User: A phenylalanine sits in a loop of this target, next to a glutamate and a little way along the chain from an arginine. What is the protein, and what is the starting binder?

Advisor: The target is the bacterial molybdopterin synthase sulfur carrier subunit, and the binder is a nanobody. All structures and outcomes here are computed, and none has been tested by experiment.

User: These are the sequences, numbered straight along each chain rather than by an antibody scheme.

Target: MKIFLKYFSIYRDRFQKEEATRDYPSASSIKEIFLSHFQEGEDVEKFLKYTRFAVNAEFVPIETILNEGDELVFIPPVSGG

Starting nanobody: QVQLQESGGGLVQAGGSLRLSCAASAANFSTYIMGWYRQAPGKERAAAAAAADADIGLAADSVKGRFTISRDNAKNTVYLQMNSLKPEDTAVYYCAADYYYDPSKRYWGQGTQVTVSS

The two are predicted to dock like this:
């Protein structure tokens, strides 16, 4: 399953790119895809708690199952005003 | 507790442009993710664009390169610039606000009609 990824802010800086295309098993969830970006044993709790997700410009829960060709965006914590 | 009011809809010829505005009454506008959704006749409401903050704007594939979302946190306003309009863009356009810290809190405007004639 081909997924298009967009990276902003801390994720753009962490992965040193603005976008990527990756292959995942059919019926992969956002959570599985998100966690695949981190190394085993890495403390991801804050990322999981404070990251929101968009699929095809719609904000969706982390449990959402993706389809072939979907665009997934990791939305980092917004700055308080 | 958020009220949203869309404006800027109307009738336009194919190839034309419109700019939609959505004014929000919110105590902490910067903590809301703003979006534009549209519902064409006989279809389900679908996401068109979203702005997570002033620097993060997203557009659905069907409108990418033609529609640009922007937001002005100082004015509590989000905009949708629609260029190169097609008859297929005819829909009611809704502004939505999602509270960042509680995703169950979503607020909708009443919608504004956009009609694109050939």
């Amino acid at each position: 399953m081909k997924i298009f990824l967009k990276y902003f802010s801390i994720y753009r800086d962490r992965f040193q790119k603005e976008e990527a295309t990756r292959d995942y098993p059919s019926a992969s969830s956002i959570k599985e895809i998100f966690l695949s970006h981190f190394q085993e044993g890495e403390d991801v709790e804050k990322f999981l708690k404070y990251t929101r997700f968009a699929v095809n410009a719609e904000f969706v829960p982390i449990e959402t199952i993706l389809n072939e060709g979907d665009e997934l965006v990791f939305i980092p914590p917004v700055s308080g005003g | 507790q958020v009220q949203l009011q869309e404006s800027g809809g109307g009738l336009v010829q194919a190839g034309g442009s419109l700019r939609l505005s959505c004014a929000a009454s919110a105590a902490n506008f910067s903590t809301y993710i703003m979006g534009w959704y549209r519902q064409a006749p006989g279809k389900e409401r679908a996401a068109a664009a979203a702005a997570a903050d002033a620097d993060i704007g997203l557009a659905a594939d069907s409108v990418k390169g033609r529609f640009t979302i922007s937001r002005d946190n100082a004015k509590n306003t989000v905009y949708l610039q629609m260029n190169s309009l097609k008859p297929e863009d005819t829909a009611v356009y809704y502004c939505a606000a999602d509270y960042y810290y509680d995703p169950s809190k979503r607020y909708w405007g009443q919608g504004t009609q956009v009609t694109v004639s050939s």

What does Ala50Val, in the nanobody's CDR2, do?

Advisor: It is computed to be unfavorable. Valine adds a branched side chain, but neither the mutant nor the starting design has a reliable placement on the target, so contacts cannot explain the difference. The starting design is the current lead.

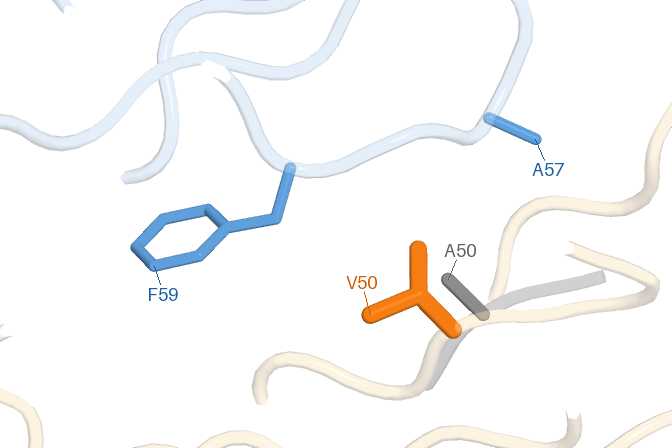
Ala50Val near target Ala57 and Phe59, with the old side chain gray, the new one orange and target residues blue. Each close-up shows one of several predicted models, with close polar atoms joined by dashes; the text goes by what most predictions agree on, which may be fewer bonds.

User: What about Tyr101Arg in CDR3?

Advisor: That mutant comes out behind in the prediction. An aromatic ring gives way to a flexible, positively charged side chain, and the binding mode stays uncertain.

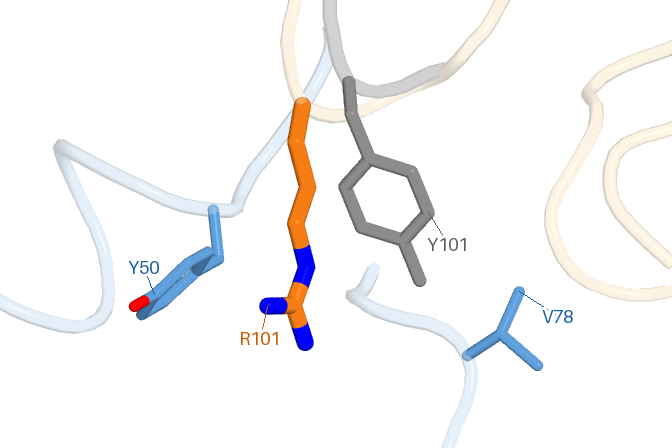
Tyr101Arg with target Tyr50 and Val78.

User: And Ala54Pro in CDR2 together with Pro103Tyr in CDR3?

Advisor: Predicted affinity is about the same, so neither replacement is kept. The mutant does adopt a discernible pose, with Tyr103 lying against target Arg52 and hydrogen bonding to the backbone of target Thr51. Pro54 makes no consistent contact.

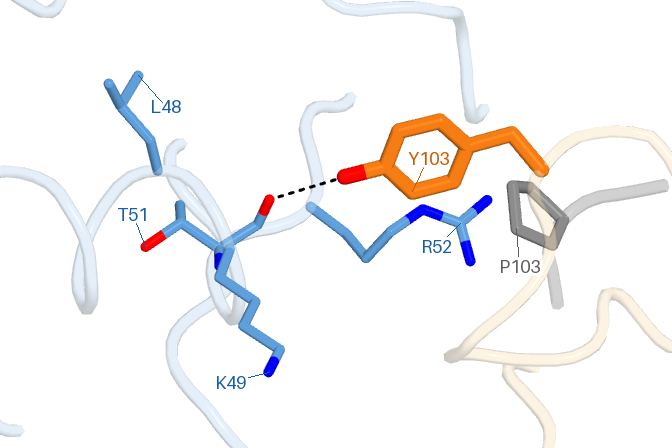
Pro103Tyr with target Leu48, Lys49, Thr51 and Arg52.

User: How does Ser30Lys in CDR1 fare?

Advisor: It underperforms in silico. Lysine brings length and positive charge in place of a small hydroxyl group, but with no dependable pose the cause is unclear.

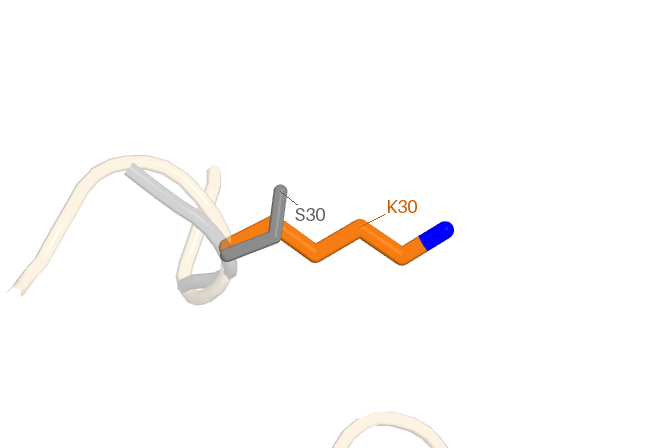
Ser30Lys, with the old binder laid onto the new pose and no target residue close enough to draw.

User: Suppose Met34Pro in CDR1 is combined with Tyr100Ile and Pro103Tyr in CDR3?

Advisor: The combination is expected to reduce affinity. The nanobody still has no settled position, and the loss cannot be assigned to any one of the three replacements.

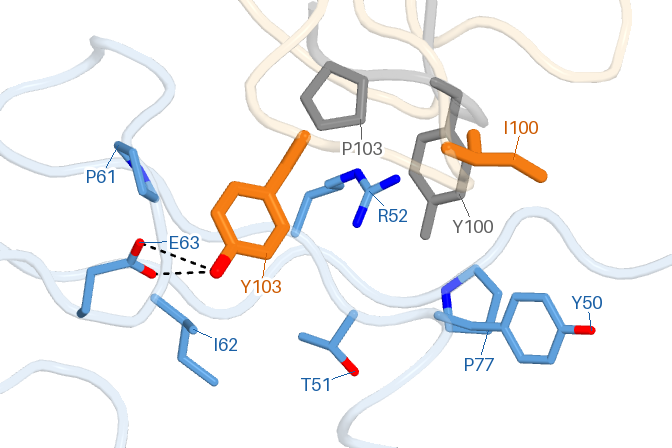
Tyr100Ile and Pro103Tyr with target residues including Tyr50, Arg52 and Pro61.

User: What happens with Ala52Tyr in CDR2 and Tyr99Arg in CDR3?

Advisor: Predicted affinity is lower. One replacement adds a ring and the other trades a ring for a charge, but the docking is too uncertain to say which matters.

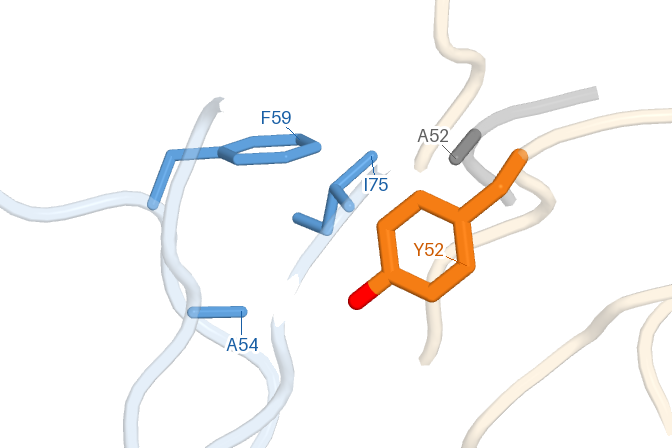
Ala52Tyr with target Ala54, Phe59 and Ile75.

User: And Ile56Glu with Leu58Ile, both in CDR2?

Advisor: This pair comes out behind in the prediction. It puts an acid in place of one hydrophobic side chain and moves the branch point of another. No trustworthy pose emerges, and the starting design remains the current lead.

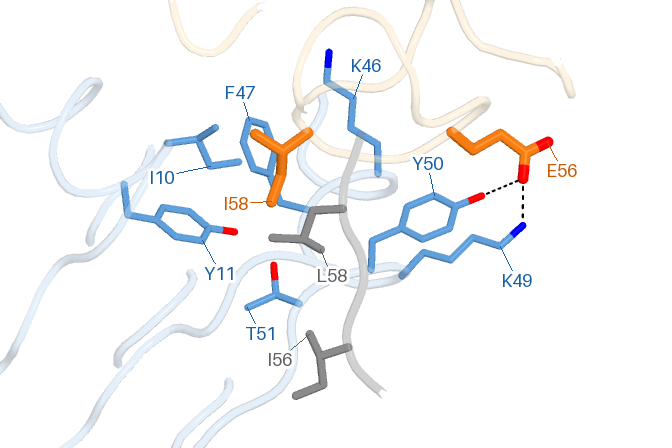
Leu58Ile and Ile56Glu near target residues including Ile10, Phe47 and Tyr50, with the old binder laid onto the new pose.

User: What do Asp98Thr and Ser104Pro do in CDR3?

Advisor: They are expected to enhance affinity greatly, and this mutant becomes the current lead. The nanobody now takes up a defined position over target Phe59, yet neither new residue touches the target consistently, so the effect may be indirect. Proline could stiffen CDR3, and removing the aspartate could ease the approach to a patch that includes target Glu58. Their contributions cannot be separated.

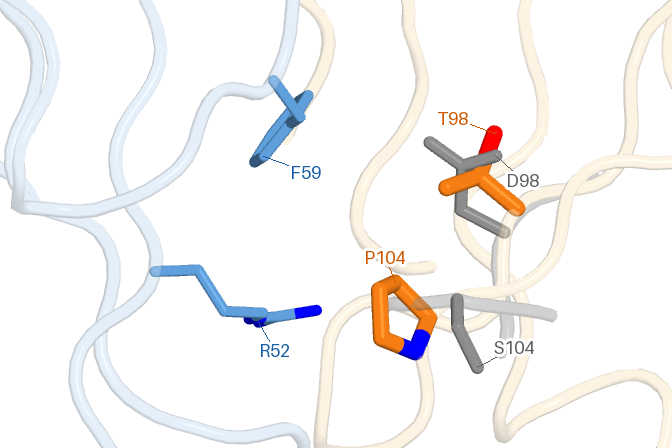
Asp98Thr and Ser104Pro with target Arg52 and Phe59.

User: On that background, what about Ile33Leu in CDR1?

Advisor: It outperforms the current lead in silico and is carried forward. Isoleucine touches target Phe59, while leucine reaches both Phe59 and Arg52, perhaps because it branches farther from the backbone.

The surrounding interface shifts too. Binder Ala50 meets target Ala57, binder Thr98 meets Phe59, and binder Arg106 hydrogen bonds to the Phe59 backbone. In exchange, binder Ile56 leaves target Ile75, binder Leu58 leaves Phe59, and binder Tyr101 loses its hydrogen bond to the backbone of target Tyr50.

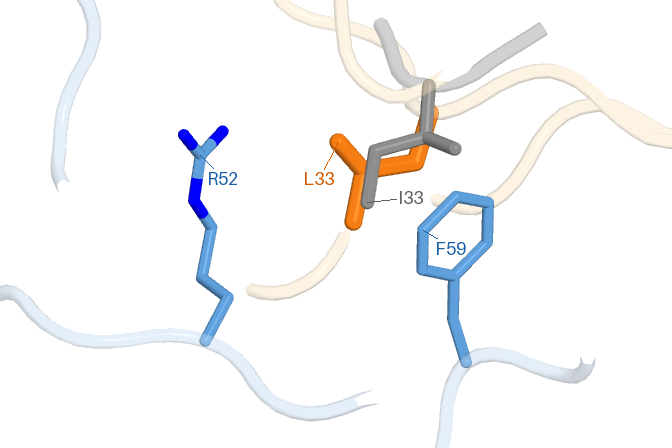
Ile33Leu with target Arg52 and Phe59.

User: What does Tyr100Ile in CDR3 do by itself?

Advisor: It is computed to be unfavorable, so tyrosine stays. Binder Tyr100 rests against target Arg52, Phe59 and Val60 and hydrogen bonds to the backbone of Phe53 and Val60. Isoleucine keeps only the Arg52 contact. It is shorter and has no hydroxyl, which probably explains why it cannot fill the same role.

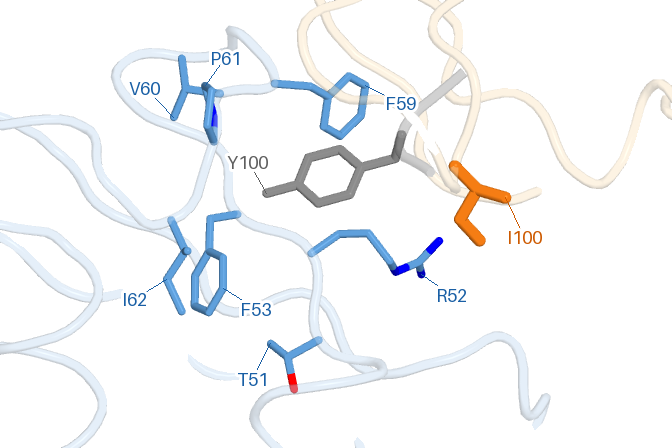
Tyr100Ile with target residues including Arg52, Phe53, Phe59 and Val60.

User: And Ala51Ile in CDR2?

Advisor: Predicted affinity is higher, and the mutant becomes the current lead. Both side chains only graze target Phe59, but binder Ile56 gains a contact with target Pro76. The larger residue may support CDR2 from within and so position the loop better.

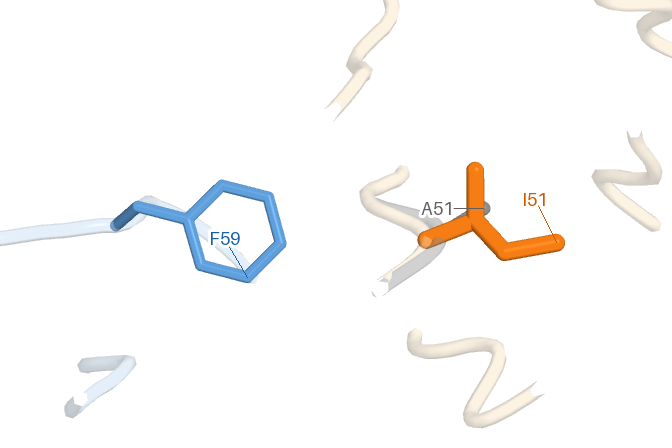
Ala51Ile with target Phe59.

User: How does Ala54Pro in CDR2 behave alone?

Advisor: It comes out level in the prediction and is not kept. Neither alanine nor proline engages the target steadily. The neighboring binder Asp53 loses a salt bridge with target Arg52, which suggests that this charge pair contributes little.

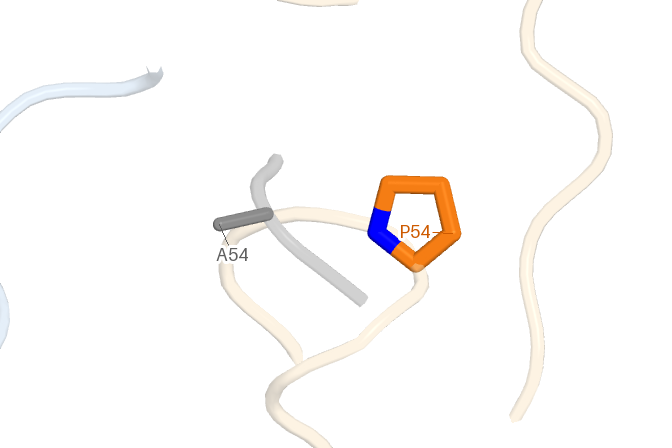
Ala54Pro, with the old binder laid onto the new pose and no target residue within drawing range.

User: What about Met34Pro in CDR1, Gly57Lys in CDR2 and Pro103Tyr in CDR3 together?

Advisor: The mutant comes out ahead in the prediction, and all three replacements enter the current lead. Position 34 only brushes target Phe59 before and after, and position 57 has no lasting contact. Tyr103, unlike the proline, nestles against target Arg52, Phe59 and Val60 and hydrogen bonds to the backbone of Phe53 and Val60.

Binder Tyr100 gives up its bond to Phe53 and instead forms hydrogen bonds with target Arg52 and the backbone of target Tyr50. Binder Pro104 now meets target Pro61. Binder Asp61 is no longer close to the like charge of target Glu71, while the salt bridge from binder Asp53 to Arg52 is lost.

Having a tyrosine at each of two neighboring sites is a plausible reason for the gain, though no replacement is isolated. Background also seems to matter, since Pro103Tyr gives no predicted gain in the earlier combinations.

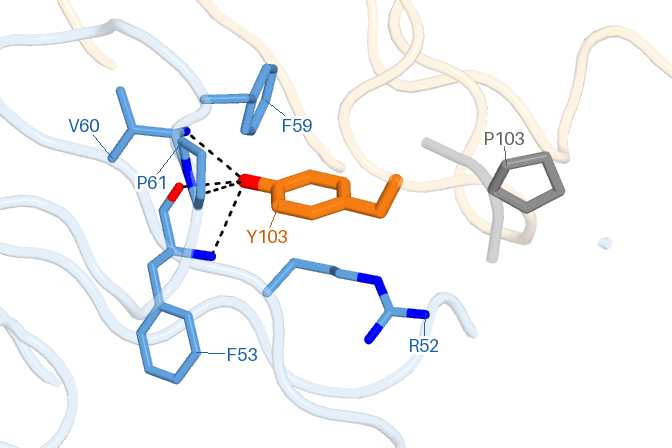
Pro103Tyr with target Arg52, Phe53, Phe59, Val60 and Pro61, with the old binder laid onto the new pose.

User: What if Leu33Phe in CDR1 is paired with Tyr103Pro in CDR3?

Advisor: That is expected to reduce affinity, and the current lead stands. Phe33 touches target Arg52 and Phe59 just as leucine does, but Pro103 keeps none of the tyrosine's contacts. Binder Tyr100 trades its hydrogen bond to target Tyr50 for one to the Val60 backbone, and binder Asp61 again approaches target Glu71. Losing Tyr103 is the likelier cause, although the phenylalanine may contribute.

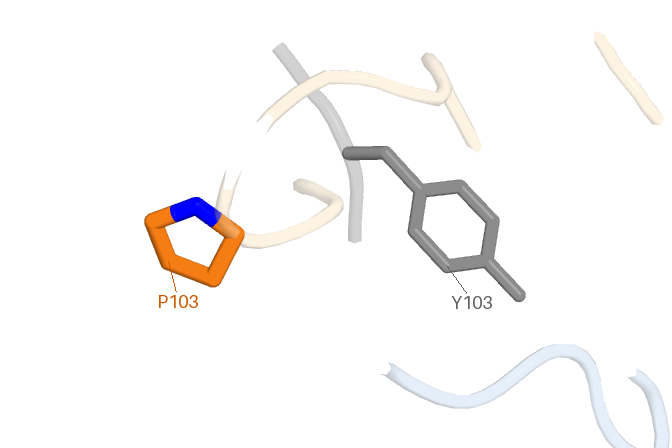
Tyr103Pro, with the old binder laid onto the new pose and no target residue near enough to draw.

User: How does Ala50Phe in CDR2 do?

Advisor: It underperforms by a wide margin in silico. Binder Ala50 fits against target Ala57 and Phe59. The ring keeps Phe59 and reaches target Ile75 but loses Ala57, and the hydrogen bond from framework Tyr37 to target Glu58 disappears. The space appears to suit a very small side chain, which is consistent with the valine result.

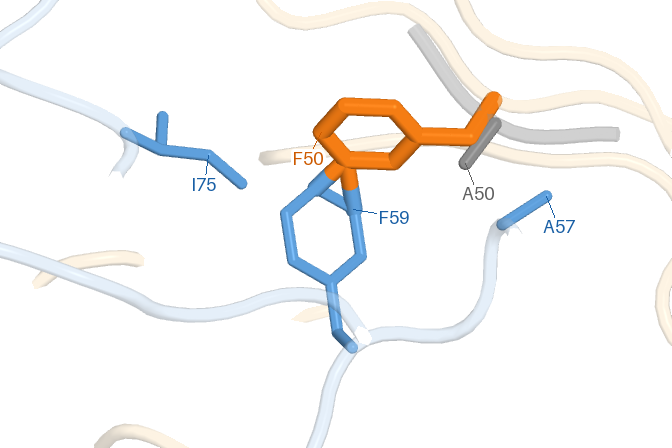
Ala50Phe with target Ala57, Phe59 and Ile75.

User: And Ser30Asp in CDR1 with Leu58Asn in CDR2 and Arg106Tyr in CDR3?

Advisor: Predicted affinity is far lower, and the pose is no longer reliable. In the current lead, Ser30 has no steady partner, but Leu58 sits among target Phe8, Ala57 and Val73. Binder Arg106 forms a salt bridge with target Glu58 and a hydrogen bond to the Phe59 backbone. Polar asparagine is a poor match for a hydrophobic patch, and tyrosine cannot supply arginine's charge. Either could be responsible, and the aspartate cannot be ruled out.

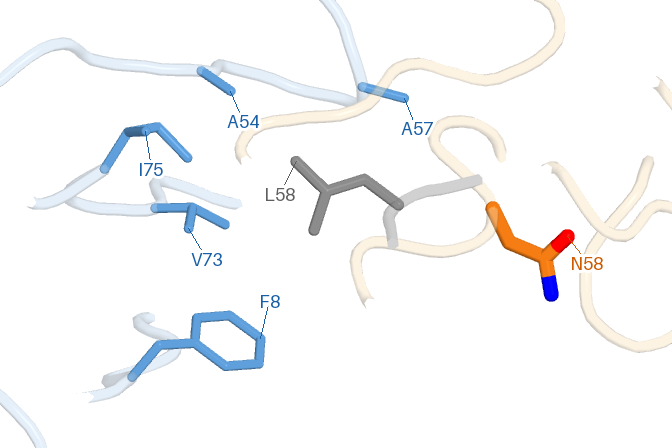
Leu58Asn with target residues including Phe8, Ala57 and Val73, with the mutant laid onto the earlier design's pose.

User: What about Ser30Phe in CDR1 with Thr98Leu and Tyr103Leu in CDR3?

Advisor: This mutant comes out far behind in the prediction. Position 30 still makes no stable contact, and Leu98 only skims target Phe59, where threonine sits snugly. Leu103 retains target Arg52 but loses Phe59, Val60 and both backbone hydrogen bonds. Binder Ala50 also leaves target Ala57. Hydrophobic bulk seems no substitute for fit and hydrogen bonding, though the three effects are entangled.

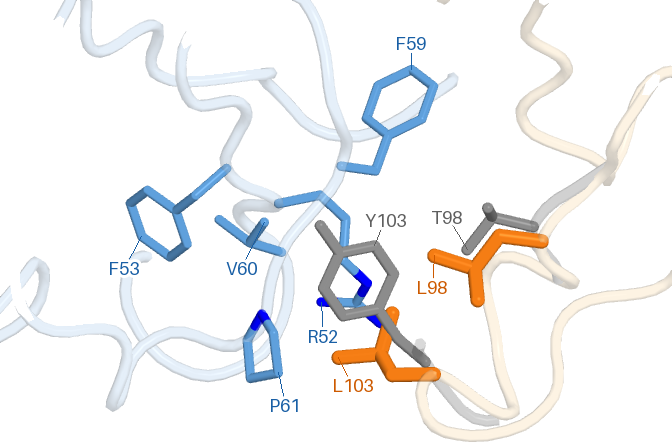
Tyr103Leu and Thr98Leu with target Arg52, Phe53, Phe59, Val60 and Pro61.

User: What does Asp55Asn in CDR2 do?

Advisor: It is computed to be neutral, so the current lead keeps aspartate. Both residues make only glancing contact with target Phe8, and the charge at this peripheral position seems to matter little.

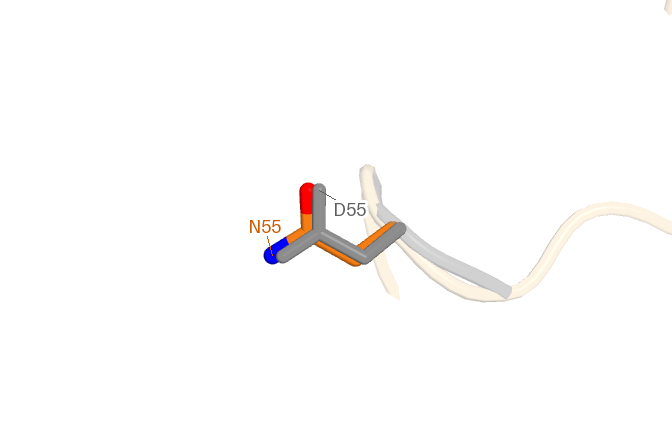
Asp55Asn, with no target residue close enough to draw.

User: And Leu33Arg in CDR1?

Advisor: It is expected to reduce affinity sharply. Arginine keeps the contact with target Phe59 but loses target Arg52, possibly because the two positive charges repel. Binder Tyr37 and Tyr100 lose their hydrogen bonds to target Glu58 and Tyr50, binder Ala50 leaves target Ala57, and binder Asp61 nears target Glu71. New contacts from binder Ala47 to Ala57 and from binder Ala52 to Phe59 apparently do not compensate.

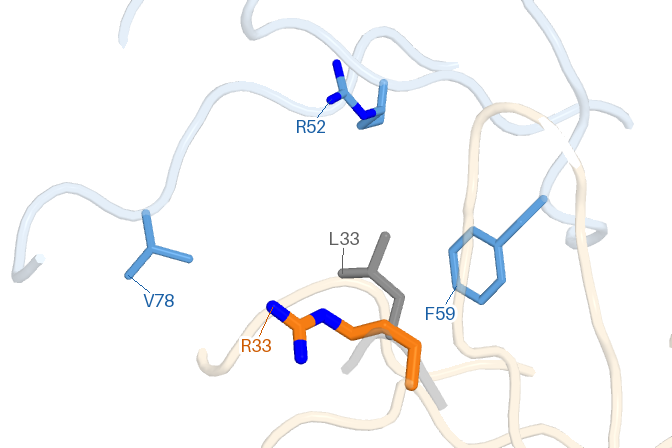
Leu33Arg with target Arg52, Phe59 and Val78.

User: Which design is best overall?

Advisor: It is the one carrying Ile33Leu, Met34Pro, Ala51Ile, Gly57Lys, Asp98Thr, Pro103Tyr and Ser104Pro. It far outperforms the starting design in silico, and its interface is predicted with confidence.

Final nanobody: QVQLQESGGGLVQAGGSLRLSCAASAANFSTYLPGWYRQAPGKERAAAAAIADADIKLAADSVKGRFTISRDNAKNTVYLQMNSLKPEDTAVYYCAATYYYDYPKRYWGQGTQVTVSS

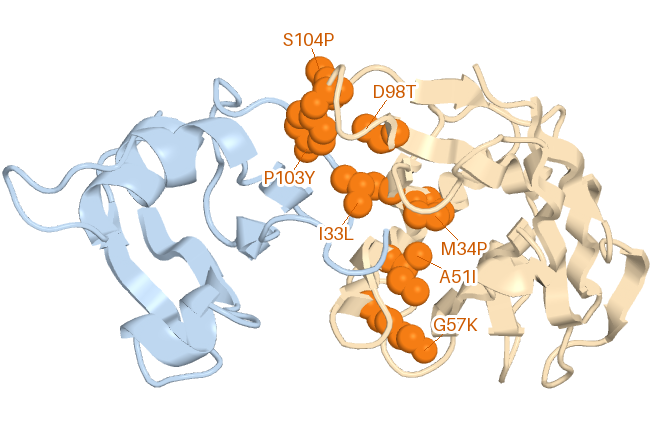
The final complex, with the target pale blue, the binder pale orange and side chains that differ from the start as orange spheres.

User: So what does this target want from a binder?

Advisor: The predictions favor close cover of target Phe59, supplied here by binder Leu33, Ala50, Thr98 and Tyr103. Position 33 does well with a leucine that also reaches target Arg52, and position 50 with alanine. Tyrosines at binder positions 100 and 103 suit the area around Arg52, combining ring contacts with hydrogen bonds to the target's backbone, while binder Pro104 rests on target Pro61.

The hydrophobic patch of target Phe8, Val73, Ile75 and Pro76 is met by nonpolar binder Ala52, Ile56 and Leu58, with Ile51 probably helping indirectly. Target Glu58 pairs with binder Arg106 and Tyr37. Framework Lys64 adds a salt bridge to target Glu71, though it also lies near the like charge of target Lys6.

Binder positions 54 and 55 tolerate the replacements tried. The predictions argue against bulk at position 50, positive charge at 33 and isoleucine at 100. Less certainly, because those replacements come in groups, they also disfavor giving up Tyr103, Thr98, Leu58 or Arg106.